# A small binder on the strands and loops of an archaeal lyase

An arginine offers its charged tip from one strand of the target, a lactoylglutathione lyase-related lyase from Archaeoglobales. The site around it includes an acidic strand, a loop bearing tyrosine and histidine, a short helix and the chain's tail. The binder is a 93-residue miniprotein. All structures and binding effects described here come from computation, not from laboratory measurement.

Target: MGREVEKIDHVVVAVKDAEKAMRFFSELLGIEFDEIGEERNWKFKSYMSPEGLELLVPTSEDSETAKFIEKRGEGLFALSFKVSDAEKIAKKAEEMGIRIIGKIEREGFKEIFLHPKDCFGIQILLTEYKDYHGCTVALAMERKEDKYI

Starting binder: MSEFERVAEELIEETVELLRENGFEIKELSVERMEKATDAVIRLGDERIPPLIIRLSSGKIAAVLGDRNVIARSRENFKRALEEILKEIRAER

A model of the two together, with the target as the first chain:
């Protein structure tokens, strides 16, 4: 029997300028990002690192990412937990009075967003995947033996 | 089809061919296509072998097979490195 929550999966930072942010994290921490591209439904561009840091840049002023930056500035946007059953936890969240913002669903991947006002100011992501998935910072390439060829 | 999408399709096809040439049967292939990245999960017929997980992104091909990993900047280097991993796994079976 697996636990309902396996781990913190990734952390999401909303930024205005992805190149500037990537350069900052590269110089400070040595973190390198893969450009994932635009999520059209939620109107952001995503950049992912194997260490579990994701950067989001809004592509429209009406996106949730843009609204966050306008209200709070650049910063920690969301915290992801890898879960075994996102729908079950989301149902429990609704029963607790927690609002669901929305979700992303693709083959083998589901991520459900909980409203930060109902979660101690944190946008919680319920991230469900079977193996390894490209939208998650849990690309499980630990840097044990990186070989740059 | 974009150039990135064409390269990603070719890489996946070449990887499946390389697996078969090295004696591995493909049980399942799952592909997630994103604007600037493609992830693939290839499950082999021998369930004792972990899935091969690949991320293709701009200028980089990364793959994980159990506790083995490769990061390559060209398809040629990727295929060479993957083939060495597959030969090691075959030798262990």
């Amino acid at each position: 029997m697996g636990r309902e929550v396996e781990k913190i999966d990734h952390v999401v930072v909303a930024v205005k300028d992805a190149e500037k942010a990537m350069r900052f994290f590269s110089e400070l921490l040595g973190i390198e990002f893969d450009e994932i591209g635009e999520e059209r439904n939620w109107k952001f561009k995503s950049y992912m690192s194997p260490e579990g840091l994701e950067l989001l840049v809004p592509t429209s002023e009406d996106s949730e990412t843009a609204k966050f930056i306008e209200k709070r500035g650049e910063g920690l946007f969301a915290l992801s937990f890898k879960v075994s059953d996102a729908e079950k936890i989301a149902k429990k969240a609704e029963e607790m009075g927690i609002r669901i913002i929305g979700k992303i669903e693709r083959e083998g991947f589901k991520e459900i967003f909980l409203h930060p006002k109902d979660c101690f100011g944190i946008q919680i992501l319920l991230t469900e995947y079977k193996d390894y998935h490209g939208c998650t910072v849990a690309l499980a390439m630990e840097r044990k033996e990186d070989k740059y060829i | 089809m974009s150039e990135f999408e064409r390269v990603a399709e070719e890489l996946i096809e070449e990887t499946v061919e390389l697996l078969r040439e090295n004696g591995f049967e493909i049980k399942e292939l799952s592909v997630e296509r994103m604007e600037k990245a493609t992830d693939a999960v290839i499950r082999l017929g021998d369930e004792r072998i972990p899935p091969l997980i690949i991320r293709l992104s701009s200028g980089k091909i990364a793959a994980v097979l159990g506790d083995r990993n490769v990061i390559a900047r060209s398809r040629e280097n990727f295929k060479r490195a993957l083939e060495e991993i597959l030969k090691e796994i075959r030798a262990e079976r």

Each candidate mutates the working design, the best binder so far, and is compared with it.

## The aromatic loop and the helix

Assuming the binder acquires P51H, the complex is predicted to be about as stable as before. The proline, in a binder loop, has no lasting contact with the target. Histidine reaches target D131 and Y132 and hydrogen-bonds to the aspartate, yet brings no clear gain, so proline stays.

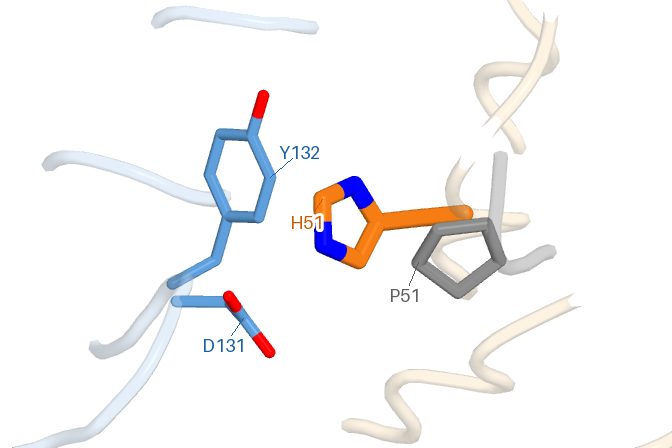
P51H beside target D131 and Y132, with the old side chain gray, the new one orange and target residues blue. The close-ups each come from a single predicted structure, whose polar contacts are dashed; the discussion ignores those that don't recur across predictions.

The next candidate, R55L/V64L/I71A/A81L, would make binding weaker on this prediction. It gives up binder R55's salt bridge to target D34 and hydrogen bond to the G134 backbone. It also alters the strand residues touching target M141 and D146, and a helix position off the interface. The model cannot place this binder reliably, and no single mutation can be blamed.

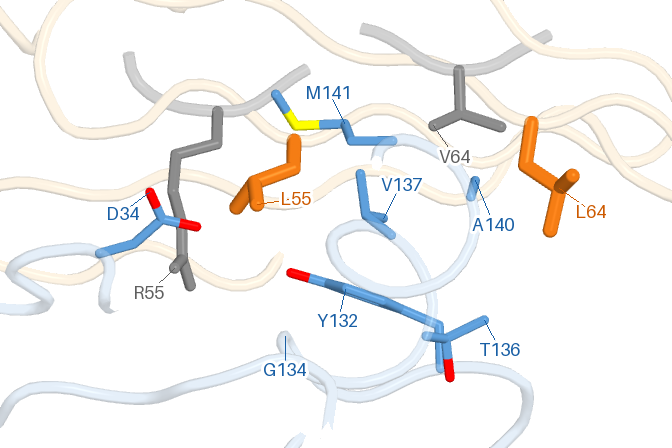
R55L and V64L near target D34, G134, V137 and M141.

For E35N/D39H/R43H/I53F, the predicted effect on binding is unfavorable. In the working design, binder E35 hydrogen-bonds to the target's E38 backbone, D39 grazes H133 and G134, R43 pairs with D131, and I53 rests against Y132. Crowding the target loop with three new rings may be costly, but the candidate's placement is too uncertain to tell.

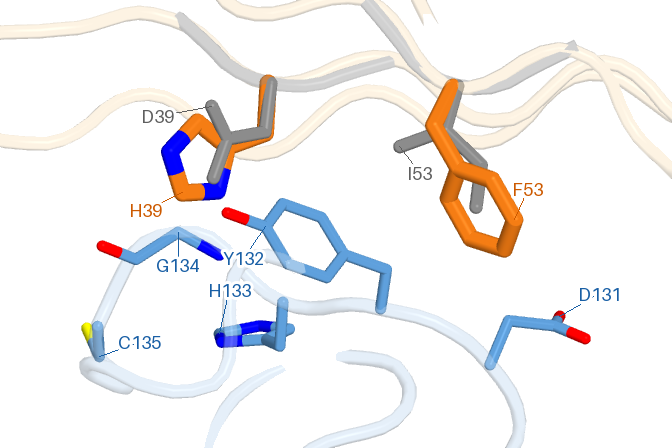
I53F and D39H laid onto the working design's pose, near target Y132, H133 and G134.

## The binder's first strand

With V31P, the complex is expected to keep roughly the same stability. Valine only brushes target E107, whereas proline settles against it, and neighboring binder R33 gains a salt bridge to that glutamate. Proline's missing backbone NH can be a liability in a strand and might offset these gains. Valine is retained.

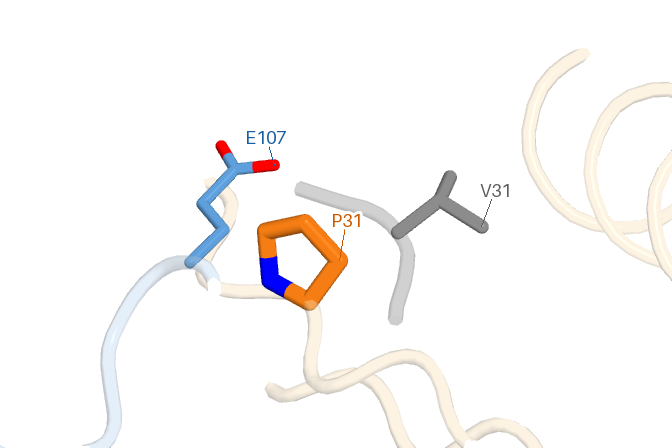
V31P beside target E107.

On this prediction, M34F would make binding stronger. Methionine touches target I36, while phenylalanine spans both I36 and R106. A rigid aromatic face plausibly suits a spot between a branched hydrocarbon and an arginine's flat guanidinium group. The binder shifts and its A62 leaves target M141, but the candidate becomes the working design.

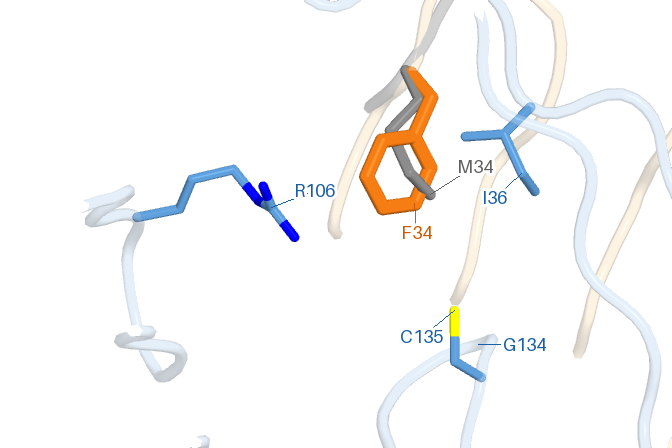
M34F with target I36, R106, G134 and C135.

The computed effect of E32F/R43W/D67N/R73K is strongly unfavorable, and no dependable binding arrangement emerges. Aromatic rings replace two salt-bridging residues: binder E32, paired with target R106, and binder R43, paired with D131. The two loop mutations fall where contact is slight or absent. Lost charge pairs or added bulk could be responsible, but the candidate does not separate them.

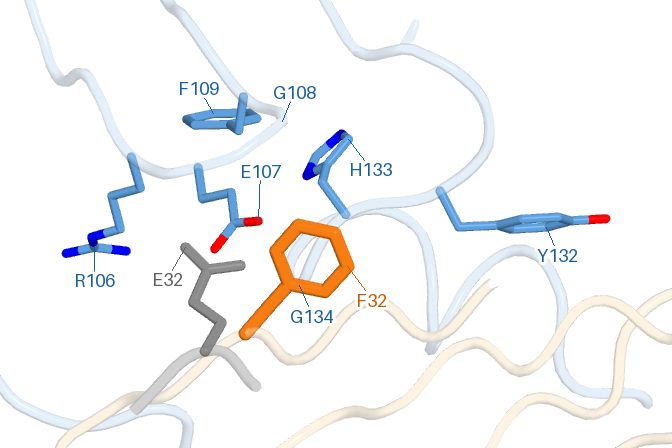
E32F near target R106, F109 and H133.

Assuming the binder acquires E32V/V70F/I71V/R80L, the modelled complex is more stable. The binder repositions, and V32 trades the glutamate's salt bridge with target R106 for contact with G108, F109 and H133, a reasonable setting for a compact nonpolar group. Binder F34 also reaches F109. V71 sits against target D146, which isoleucine only skimmed, while F70 and L80 make no consistent contact. All four mutations carry forward, with the credit undivided.

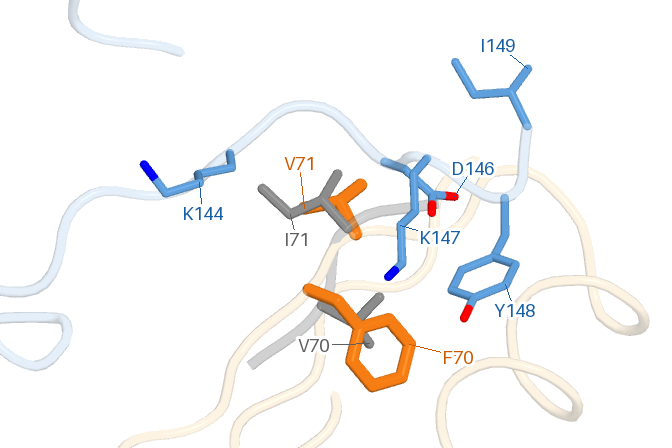
I71V and V70F near target D146, K147, Y148 and I149.

## The start of the target helix and the flanking strands

R55S would strengthen binding, according to the prediction. The arginine, on the binder's third strand, forms a salt bridge with target D34. Serine instead nestles against V137 and A138 and hydrogen-bonds to the A138 backbone. Its small size probably lets the strand approach the helix more closely. As the binder shifts, its E5 pairs with target R106, and its R33 gains backbone and ionic bonds to E107. The working design adopts S55.

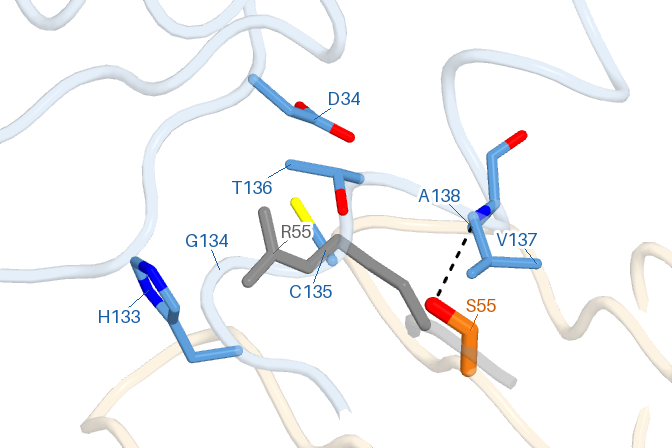
R55S near target D34, V137 and A138.

For V32E/F34L/L56F/S57D, the expected effect is severely unfavorable, with no trustworthy placement on the target. The candidate puts a charge where binder V32 meets target F109 and H133, and removes the ring lying against I36, R106 and F109. It also enlarges a residue that grazes target C135 and turns binder S57, a hydrogen-bond partner of target D34, into a potentially repelling acid. Any of these could contribute.

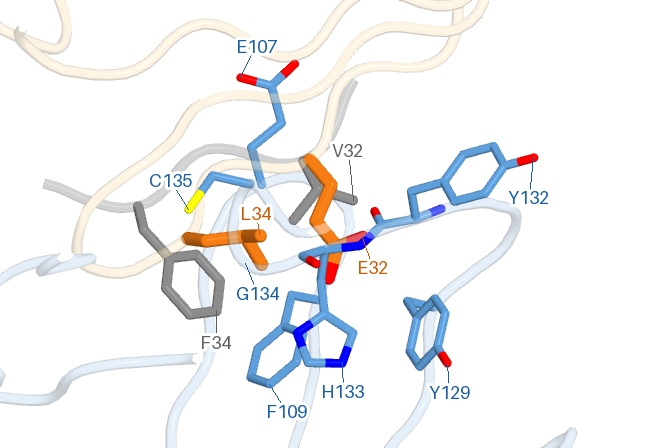
V32E and F34L laid onto the working design's pose, near target E107, F109 and H133.

If the binder takes on F34D/K36D/S55R/N77D, the complex is predicted to be far less stable. Aspartates replace the interfacial phenylalanine, the lysine paired with target E35 and the asparagine touching target I149, while a long arginine returns beside the helix. Added negative charge seems ill suited to an acidic site, although the model cannot settle on an arrangement that would show the cause.

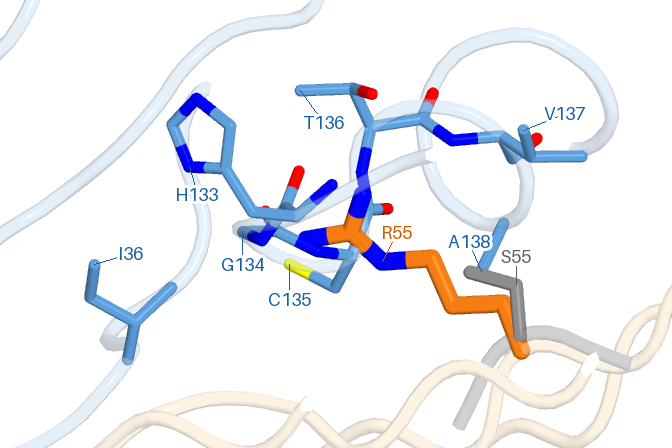
S55R laid onto the working design's pose, near target G134, V137 and A138.

## The loop backbone and the acidic strand

On this prediction, D39F would make binding much weaker. The aspartate, on the binder's second strand, lies against target Y132 and H133 and hydrogen-bonds to the backbone of G134 and C135. Phenylalanine keeps the ring contacts and reaches target I36, but cannot make those bonds. Binder K36 also loses contact with I36. Nonpolar contact appears to be a poor substitute for satisfying this loop's backbone.

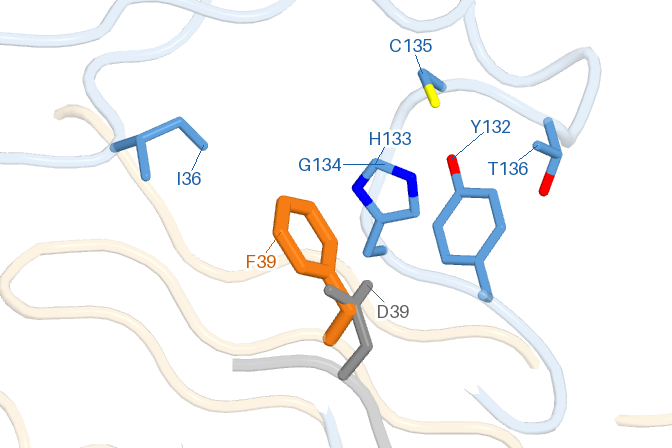
D39F among target I36, Y132, H133, G134 and C135.

The predicted effect of K36D alone is sharply unfavorable. This binder loop lysine runs along target E35, I36 and G37, with a salt bridge to E35 and a backbone-to-backbone hydrogen bond with I36. The mutant has no reliable placement, but repulsion from target E35 and nearby D34 is a likely explanation. This mutation could by itself account for the loss in the earlier candidate containing it.

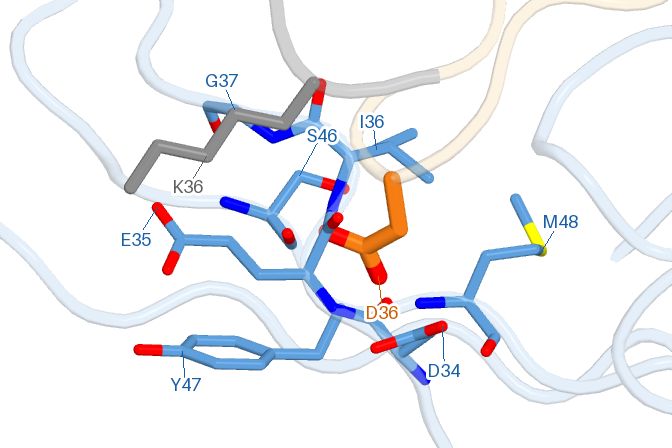
K36D laid onto the working design's pose, near target D34, E35, I36 and G37.

## The rim and the target's tail

Assuming the binder acquires E5L, the computed stability of the complex hardly changes. The glutamate, on the binder's first helix, forms a salt bridge with target R106, and leucine finds no regular partner. That charge pair seems dispensable, perhaps because water competes for it. The working design keeps E5.

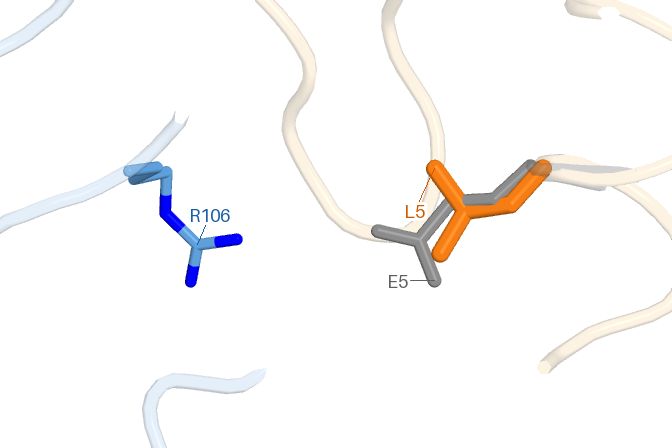
E5L near target R106.

By this prediction, V71L would tighten binding. Valine, on the binder's fifth strand, touches target M141 and Y148 and makes backbone hydrogen bonds with K147 and I149. Leucine extends the contact to E142 and D146 and keeps the bond to I149, though the K147 bond and a salt bridge from binder R73 to target E142 disappear. The longer side chain probably fills the space between helix and tail more fully. L71 joins the working design.

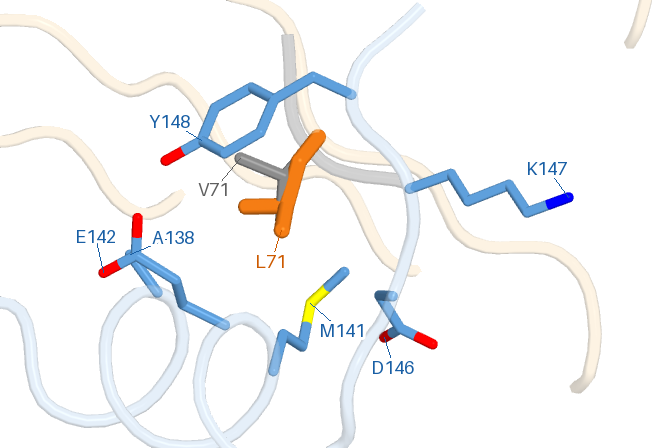
V71L among target M141, E142, D146 and Y148.

## The strand pairing and the center of the site

For R33K, the modelled effect on binding is essentially null. Both residues lie against target E107, form a salt bridge with it and pair with its backbone. Lysine adds a backbone hydrogen bond to target R106, while binder V64 loses touch with M141. Either positive side chain seems to serve, and arginine remains.

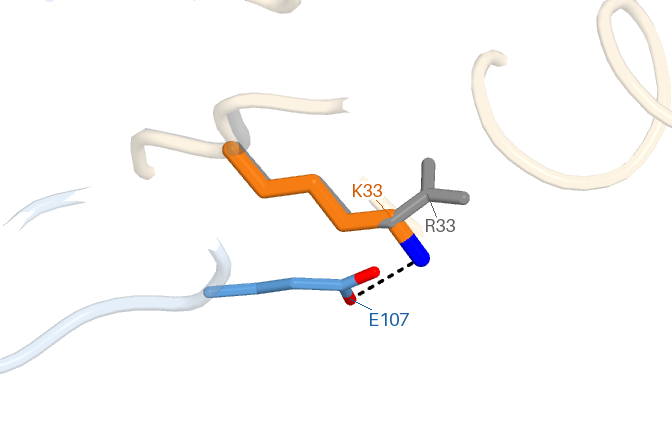
R33K beside target E107.

With D39N, the complex is expected to be much less stable. Asparagine retains contact with target Y132 and the hydrogen bond to G134, but loses H133 and the bond to C135. Binder V32 also parts from target F109. Since the two side chains are nearly the same size, the loss points to the carboxylate, which can accept backbone hydrogen bonds at both oxygens. D39 stays.

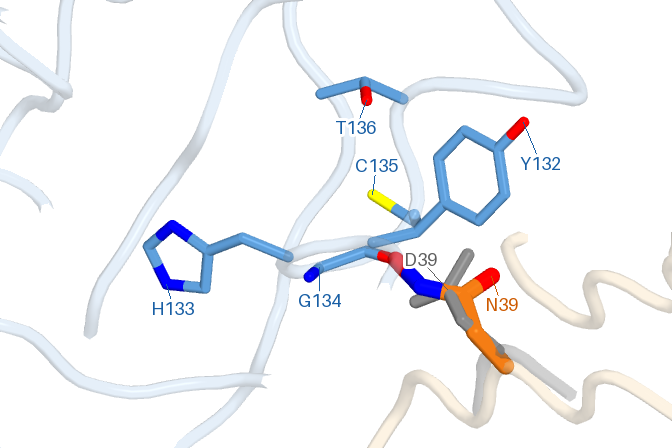
D39N beside target Y132, H133, G134 and C135.

On this prediction, S55W would weaken binding greatly. Tryptophan abandons serine's contacts with target V137 and A138, instead hydrogen-bonding to D34 and leaning on I36, Y132 and G134. Binder V32 loses target H133, and binder R33 loses its backbone pairing with E107. The bulky ring apparently pries the first strand out of position, so serine is kept.

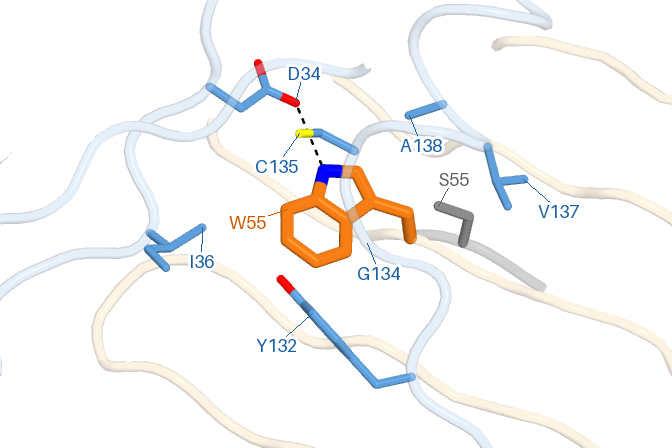
S55W among target D34, I36, Y132, G134, V137 and A138.

## What the site favors

The best design overall carries E32V/M34F/R55S/V70F/I71L/R80L. It is predicted to bind far better than the starting binder, with a confidently modelled interface.

Best design: MSEFERVAEELIEETVELLRENGFEIKELSVVRFEKATDAVIRLGDERIPPLIISLSSGKIAAVLGDRNFLARSRENFKLALEEILKEIRAER

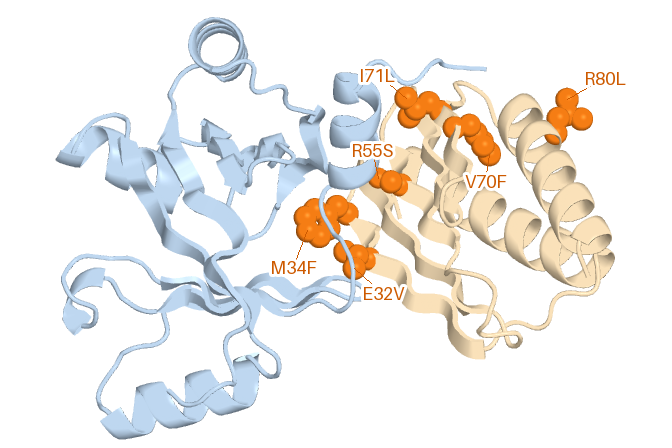
The whole final complex, with the target pale blue, the binder pale orange and the side chains that differ from the start as orange spheres.

The predictions favor an aspartate at binder position 39 to engage the backbone of target G134 and C135, and a lysine at 36 facing target E35. Position 55 does best with a small polar serine tucked against target V137 and A138. Nonpolar contact comes from phenylalanine at 34, against target I36, R106 and F109, and leucine at 71, between the helix and tail. Valine at 32 fits beside target F109 and H133, though its benefit is never isolated. Binder positions 5, 31, 33 and 51 tolerate the substitutions tried.

The same predictions argue against an acid at binder position 36, a long or bulky side chain at 55, and any loss of the carboxylate at 39, even to an amide. A new contact is worth little here if it displaces hydrogen bonds to the target's backbone.